Supplementary note: single-site and combined swaps in a nanobody modelled against a nitrilase-related carbon-nitrogen hydrolase

The target is a nitrilase-related carbon-nitrogen hydrolase from Halobacteria, and the binder is a nanobody; residues are numbered sequentially along each chain.

Target sequence: MRMRQVATCQFEPAVGDTDSNIASIEKFARDLPDAVEFTVFPELCVTGYDLDIVQTQQFSIPGSMTERLSEVAHATETDLVVGLPEADGDSVYNSLVYISKSGVEATYRKQKLWGDEADQFDAGTTPVTVETSIGTLDYCCVTT

Starting nanobody sequence: EVQLVESGGGLVQAGGSLRLSCVASGISHGLDNMAWYRQPPGNERDWVATIRGSMKAYADSVKGRFTVSRDNAKNTLYLQMNSLEPEDTATYYCWDTNLKIWGQGTLVTVSS

Predicted structure:
Amino acid sequence: MRMRQVATCQFEPAVGDTDSNIASIEKFARDLPDAVEFTVFPELCVTGYDLDIVQTQQFSIPGSMTERLSEVAHATETDLVVGLPEADGDSVYNSLVYISKSGVEATYRKQKLWGDEADQFDAGTTPVTVETSIGTLDYCCVTT
Amino acid sequence: EVQLVESGGGLVQAGGSLRLSCVASGISHGLDNMAWYRQPPGNERDWVATIRGSMKAYADSVKGRFTVSRDNAKNTLYLQMNSLEPEDTATYYCWDTNLKIWGQGTLVTVSS
Repeated sequence: MRMRQVATCQFEPAVGDTDSNIASIEKFARDLPDAVEFTVFPELCVTGYDLDIVQTQQFSIPGSMTERLSEVAHATETDLVVGLPEADGDSVYNSLVYISKSGVEATYRKQKLWGDEADQFDAGTTPVTVETSIGTLDYCCVTT
Repeated sequence: EVQLVESGGGLVQAGGSLRLSCVASGISHGLDNMAWYRQPPGNERDWVATIRGSMKAYADSVKGRFTVSRDNAKNTLYLQMNSLEPEDTATYYCWDTNLKIWGQGTLVTVSS
């Protein structure tokens, strides 16, 4: 039985340049070994971590951005967990989205907001666990 | 001729640390897309970490404990391994993803 693996990725997104960030996600996921079935990317990696940019770049889930990410999951043959600012009505969330080639599988909204995040985002209220073929998805702390 | 030579393995107690090195020779354009793999005794070779440009990825089993890095001036790839556990016992190999070549490996033994 071949060991199935999760990759946790670190990169510095280009602030405000979603096309460049998606291209980086795709290139990196494509270079990971076939045994990696599940790749986790940083919080707000689609836009970069900049609270002013978040006010102008927000995404519906599901929507055109998650469709692009689902195409990346298909092309790279790995499921993705991707951070992005989520718009839902008048609310904006700091969300992690589990995306497969079939689309959005789960969404987690950051519950504990720090500093200026509370001015820009609403807090999530629902814990999320996701059963995958290799374990339970958990929230990753943001580090450099 | 391009060669990858790992070093830094050895015997260490659980909870300890080791730093592995992989020195590349014959490479003229740096260590852009490199990885570490490990092969536990009697098992298949498993992916550990990848570095490409400024991006890094880690297998879940080692995240937060292992750090991959490189020094292109020395043509050397590093793997810093902290908080070692007996399950980390393996022969560790470096891999050049662009050239598709393996190093010869360095043995790490973590005792309880």

Everything below, structures and outcomes alike, is computed, not measured: binding is predicted from how a model scores the interface.

The first round makes the swap A57H in CDR2, the binder's second variable loop. In the template, which at this point is the starting design, Ala57 is a small side chain resting against the target's Cys9, in a strand, and Phe28, in a helix. With histidine there, the nanobody is expected to be a much weaker binder, and the template stays as it is. The model no longer settles on a dependable placement, so no new contacts can be read. A plausible reason is size: the imidazole ring needs far more room than a methyl group.

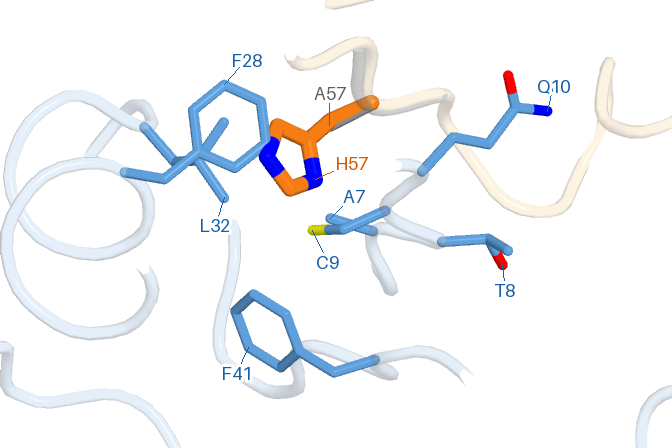
Close-up of A57H laid onto the earlier design's pose, with the old side chain gray, the new one orange and target residues, among them Cys9 and Phe28, blue. Each close-up shows one of several predicted models, with close polar atoms joined by dashes; some don't hold up in repeat predictions, and the text doesn't count them.

The next round turns to another CDR2 position with R52K. Arg52 of the binder hydrogen-bonds through its side chain to the backbone of the target's Lys27, lies against Phe28 and Asp31, and forms a salt bridge with Asp31. The swap brings a predicted gain, and K52 is carried forward in the template. Lys52 keeps the salt bridge and the packing on Phe28 and Asp31 but gives up the hydrogen bond to Lys27. Retaining the positive charge probably preserves the pairing with Asp31, though the contacts do not show why lysine does better than arginine.

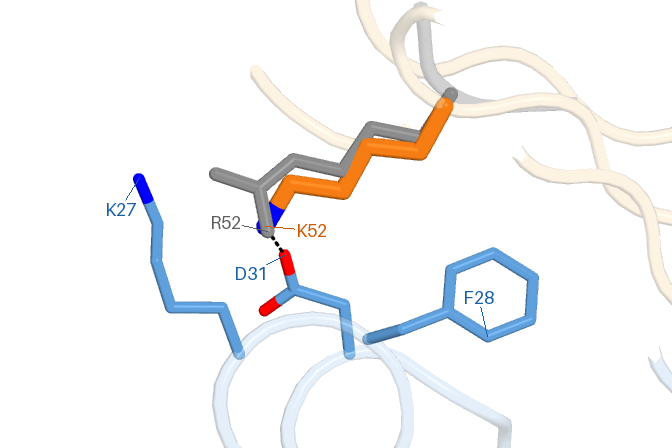
Close-up of R52K with the target's Lys27, Phe28 and Asp31.

M55L is tried next, also in CDR2. Met55 reaches into a largely nonpolar part of the target, touching Phe11 in a loop and Ser24 and Phe28 in a helix. Leucine is nonpolar too, yet the modelled interaction gets much weaker, and the template keeps its methionine. No reliable pose emerges, so the new side chain's contacts are unknown. Since both residues are hydrophobic, polarity cannot be the explanation; the likelier difference is shape, leucine being shorter and branched where methionine is long and unbranched.

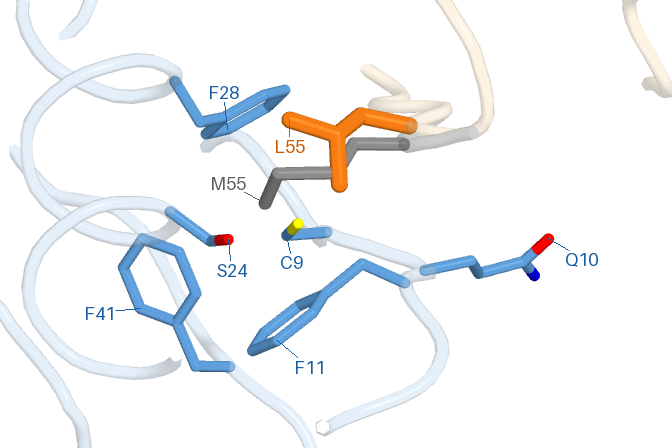
Close-up of M55L with target residues including Phe11, Ser24 and Phe28.

Position 57 comes up again, this time as A57K. In the current template Ala57 packs against the target's Phe28. Lysine leads to a large predicted loss, and alanine remains. Again the model finds no placement it can stand behind. Lysine is both long and charged, and either property could be unwelcome where a small, nonpolar side chain had been sitting beside an aromatic ring.

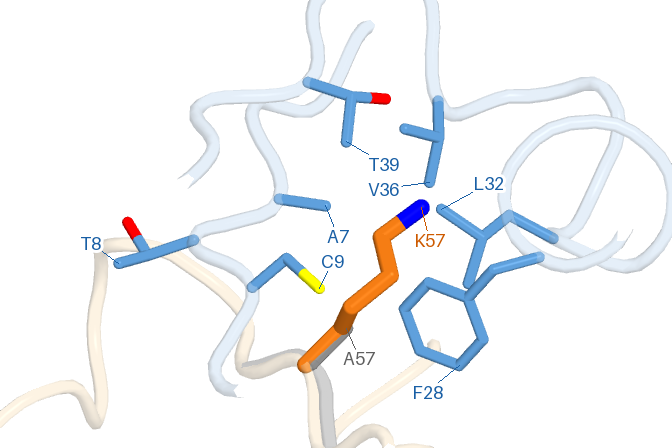
Close-up of A57K laid onto the earlier design's pose, with target residues including Thr8, Cys9 and Phe28.

A gentler change at the same site follows: A57T, which again replaces the alanine lying against Phe28. Threonine is only modestly larger than alanine and carries no charge. Even so, predicted affinity is far lower, and the template is unchanged. The pose is once more too uncertain to yield contacts. Because histidine, lysine and threonine differ in charge but all exceed alanine in size, limited space is the simplest inference that covers the three.

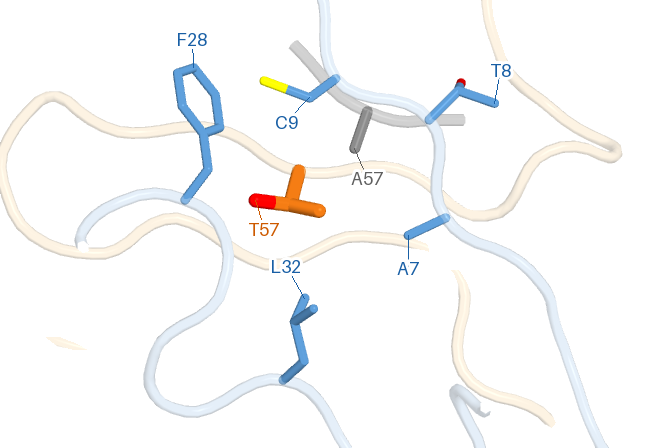
Close-up of A57T with target residues including Thr8, Cys9 and Phe28.

Now M55Y puts an aromatic ring where Met55 touches the target's Phe11, Ser24 and Phe28. Tyrosine often serves well in antibody loops, and aromatic neighbors might seem to invite it. Here it is expected to be a far weaker binder than the template, which keeps Met55. The model commits to no clear arrangement, leaving the new contacts unresolved. Tyrosine's rigid, bulkier ring may not fit the space that a flexible methionine occupies.

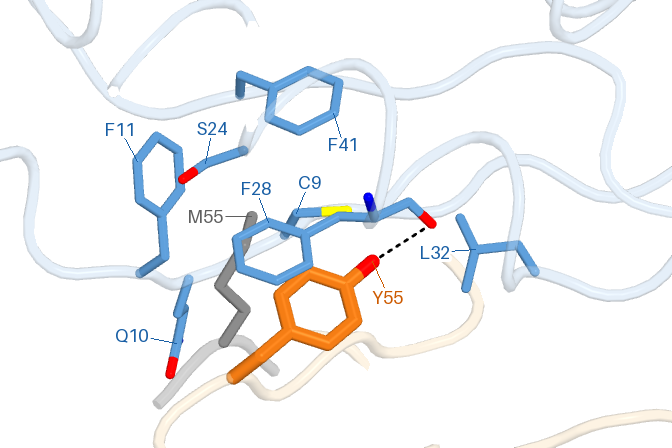
Close-up of M55Y with target residues including Phe11, Ser24 and Phe28.

Two swaps are made together in the following round, K56R/Y58L. Both residues belong to a stretch of CDR2 that pairs with a target strand: Lys56 shares a backbone-to-backbone hydrogen bond with Gln10, while Tyr58 shares one with Thr8 and also rests its side chain on Gln10. Predicted affinity is essentially unchanged, so the template is kept. Both backbone hydrogen bonds persist, the packing of residue 58 on Gln10 disappears, and the binder's Asp60 gains packing on Val6. Preserved backbone pairing probably explains the small effect, although the two swaps cannot be judged separately.

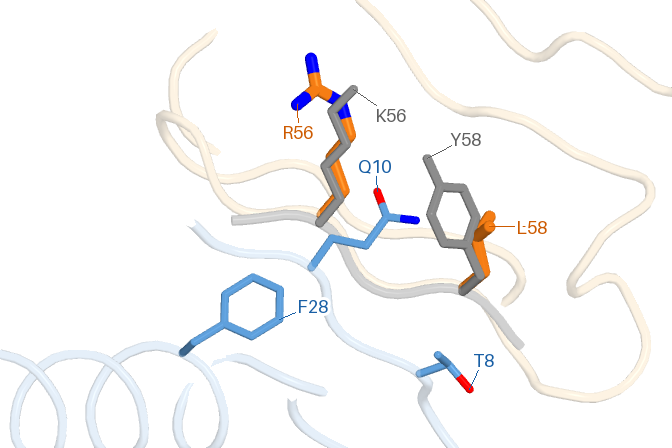
Close-up of K56R/Y58L with the target's Thr8, Gln10 and Phe28.

The same pair of positions is then changed to phenylalanine, K56F/Y58F, starting from the same contacts with Gln10 and Thr8. The modelled interaction is again about as strong as before, and the template does not move. Both backbone hydrogen bonds survive. Phe56 now packs on Gln10, whereas Phe58 does not. Elsewhere, the binder's Glu44 hydrogen-bonds to the backbone of Arg2, Asp60 packs on Val6 and Thr97 on Asp31, while Thr50 loses Leu32 and Lys52 loses its packing on Asp31. These gains and losses may roughly offset one another.

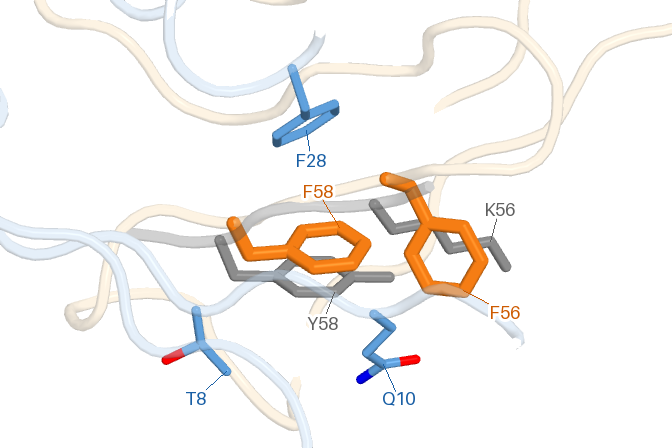
Close-up of K56F/Y58F with the target's Thr8, Gln10 and Phe28.

Another joint change follows, S54N/A57G, again in CDR2. Ser54 sits at the margin, only just reaching the target's Gln10, and Ala57 packs against Phe28. Together the swaps give a large predicted gain, and both enter the template. Asn54 remains at the margin, and Gly57 makes only light contact with Thr8, Cys9 and Phe28. The surroundings change more: Lys52 gives up Asp31, salt bridge included, and hydrogen-bonds instead to the backbone of Phe28 and Arg30; Met55 adds packing on Lys27; Thr50 loses Leu32. Removing the last side-chain bulk at 57 may let the loop settle differently, but the round does not separate the two swaps.

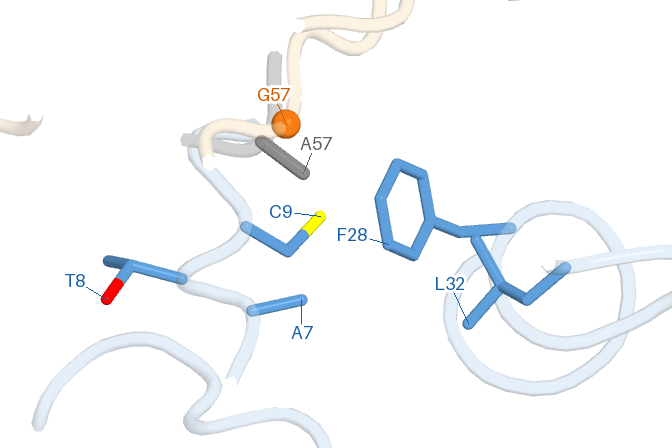
Close-up of A57G, from the S54N/A57G round, with target residues including Thr8, Cys9 and Phe28.

With that loop in place, M55Q tests a polar side chain of similar length to methionine. Met55 now packs on Phe11, Ser24, Lys27 and Phe28 of the target. Glutamine brings a large predicted loss, and Met55 stays. The model gives no trustworthy pose, so nothing can be said about what Gln55 touches. The likely cost is burying a polar amide among partners that include two phenylalanines.

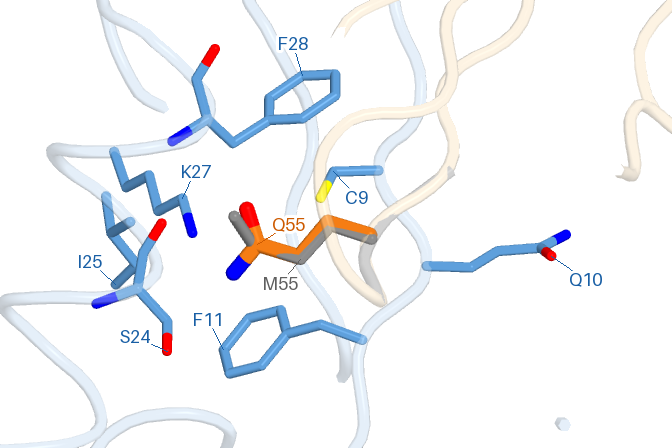
Close-up of M55Q laid onto the earlier design's pose, with target residues including Phe11, Ser24, Lys27 and Phe28.

Attention returns to position 58, now on its own, with Y58D. Tyr58 holds its backbone hydrogen bond to Thr8 and lays its side chain on Gln10. Replacing a large aromatic residue with a small, negatively charged one looks drastic, yet predicted binding barely shifts, and the template keeps tyrosine. Asp58 retains the backbone hydrogen bond and loses the packing on Gln10. That side-chain contact therefore seems to contribute little to the prediction.

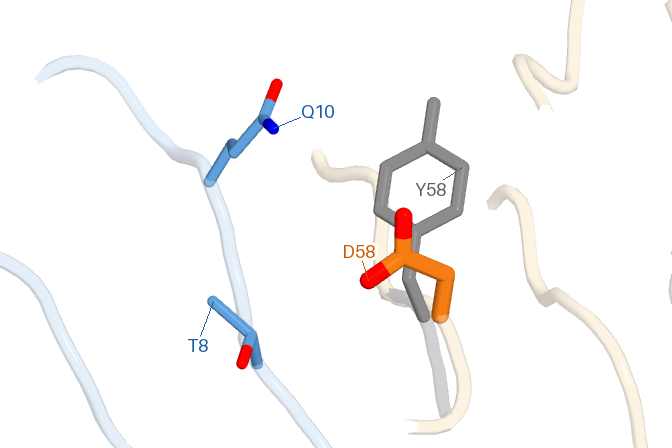
Close-up of Y58D with the target's Thr8 and Gln10.

Y58M asks the same question with a flexible, nonpolar side chain in place of the tyrosine that pairs with Thr8 and covers Gln10. The outcome is level with the template, which is retained. As before, the backbone hydrogen bond to Thr8 remains and the packing on Gln10 goes. Side chains as unlike as aspartate and methionine give much the same result, which suggests that the backbone matters more here than the chemistry attached to it.

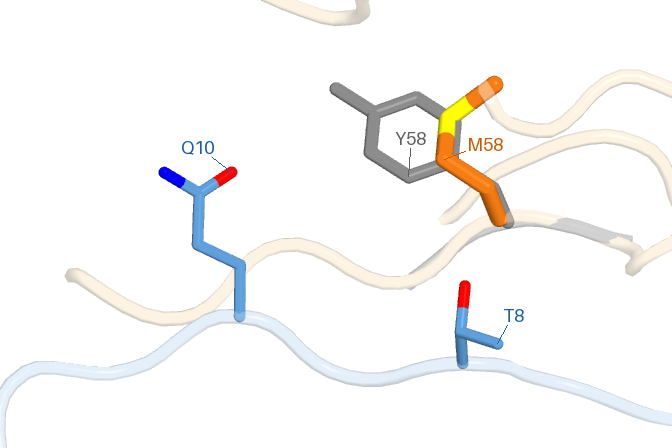
Close-up of Y58M with the target's Thr8 and Gln10.

One residue further along, A59V enlarges a small side chain at the end of CDR2. Ala59 comes only marginally close to Gln5 and Val6, both in target loops. The variant is expected to be a stronger binder, and V59 joins the template. Valine now packs on Gln5, a contact that alanine is too short to make properly. The added nonpolar surface is a reasonable source of the gain.

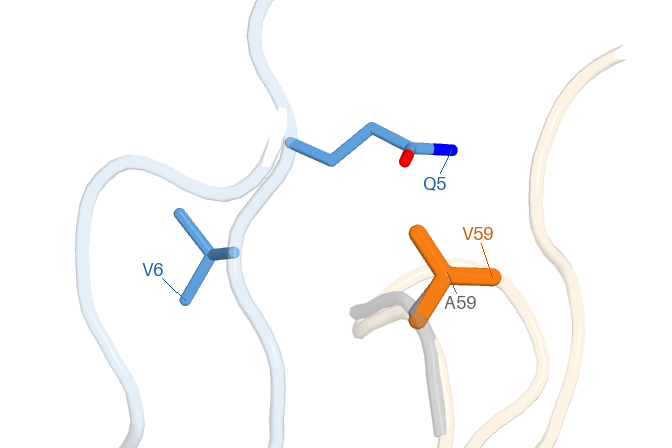
Close-up of A59V with the target's Gln5 and Val6.

K56D then reverses the charge at position 56, where the lysine's recorded contact is the backbone-to-backbone hydrogen bond with Gln10. The modelled interaction gets weaker, and Lys56 stays in the template. Asp56 keeps that same hydrogen bond, so the contacts do not account for the loss. The negative charge itself may be unfavorable here, given that arginine and phenylalanine, each tried alongside a change at 58, left the prediction about level.

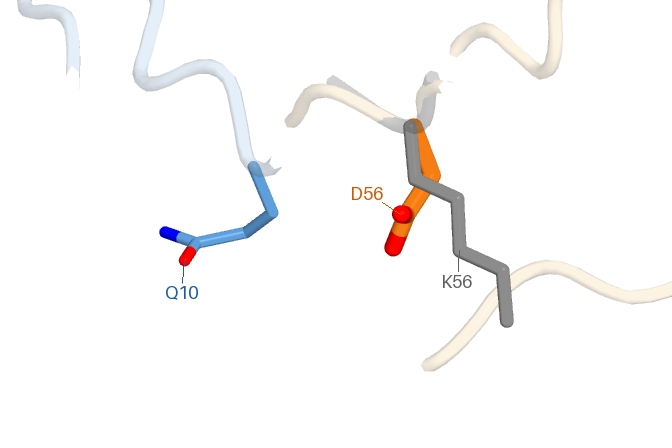
Close-up of K56D with the target's Gln10.

A negative charge is also introduced by N54E, at the margin of the interface, where Asn54 just grazes Gln10. Predicted affinity stays about the same, and the template keeps asparagine. Glu54 is no closer to the target than its predecessor and makes the same slight contact with Gln10. A side chain this peripheral probably has little influence either way.

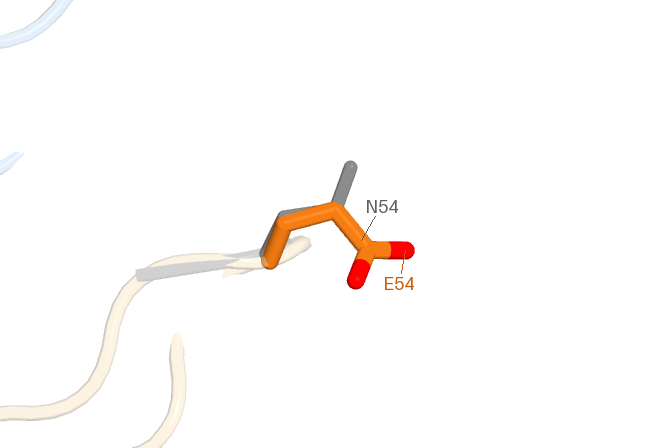
Close-up of N54E, with no target residue close enough to be drawn.

M55R places a long, positively charged side chain where Met55 packs on Phe11, Ser24, Lys27 and Phe28. The result is a steep predicted loss, and methionine is kept. No confident arrangement is available from which to read contacts. Arginine matches methionine in being long and flexible, so its charge is the likelier problem, particularly with the target's own Lys27 nearby.

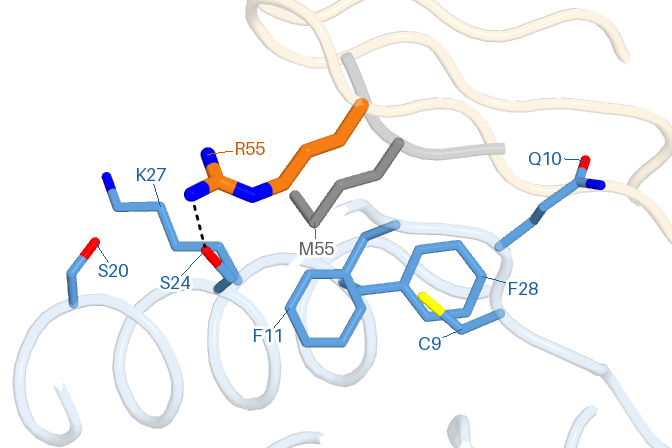
Close-up of M55R with target residues including Phe11, Ser24, Lys27 and Phe28.

V59L extends the side chain at position 59, where Val59 packs on the target's Gln5. This gives a predicted loss, and valine remains in the template. Leu59 still packs on Gln5, so the listed contact does not explain the drop. Leucine's extra length may fit less comfortably than valine's compact shape.

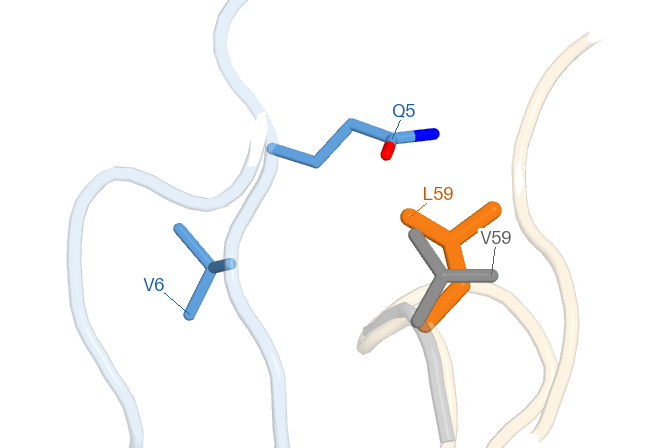
Close-up of V59L with the target's Gln5 and Val6.

The overall best is therefore the template that came out of A59V, which combines R52K, S54N, A57G and A59V. It is predicted to be a far stronger binder than the starting nanobody, and its modelled interface is a confident one.

Final nanobody sequence: EVQLVESGGGLVQAGGSLRLSCVASGISHGLDNMAWYRQPPGNERDWVATIKGNMKGYVDSVKGRFTVSRDNAKNTLYLQMNSLEPEDTATYYCWDTNLKIWGQGTLVTVSS

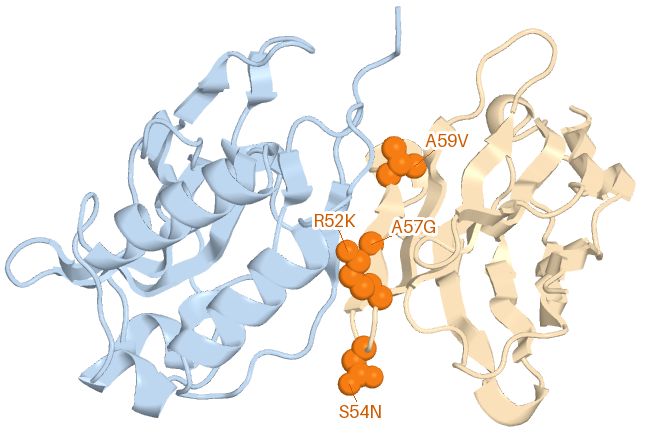
The whole final complex, with the target pale blue, the binder pale orange and the side chains that differ from the start shown as orange spheres.

Taken together, the predictions favor a binder whose CDR2 lies along the target strand holding Thr8 and Gln10 and reaches the neighboring helix. Binder residues 56, 58 and 60 pair through their backbones with Gln10, Thr8 and Val6. At 58 the side chain is nearly free, since aspartate and methionine alone, and leucine and phenylalanine in pairs, all leave the prediction about level. Position 56 is tolerant too, but aspartate is best avoided.

Met55 is the most demanding side chain, set among Phe11, Ser24, Lys27 and Phe28. The predictions favor a long, flexible, nonpolar residue there, and leucine, tyrosine, glutamine and arginine all cost heavily. Position 57 wants to be tiny: histidine, lysine and threonine are each strongly disfavored, while glycine appears in the largest step forward, though S54N came with it and the credit cannot be divided. Position 54 itself looks peripheral, as glutamate does no better or worse than asparagine.

At 52 a lysine is preferred over arginine; in the final model its side chain hydrogen-bonds to the backbone of Lys27 and Arg30. At 59 a medium-sized nonpolar side chain suits Gln5, with valine favored over both alanine and leucine. The framework contributes as well: Trp47 hydrogen-bonds through its backbone to Gln5 and packs on Gln5, Ala7, Pro33 and Val36, and Lys63 packs on Thr8. Neither was varied, so keeping them is the cautious choice, not a tested rule.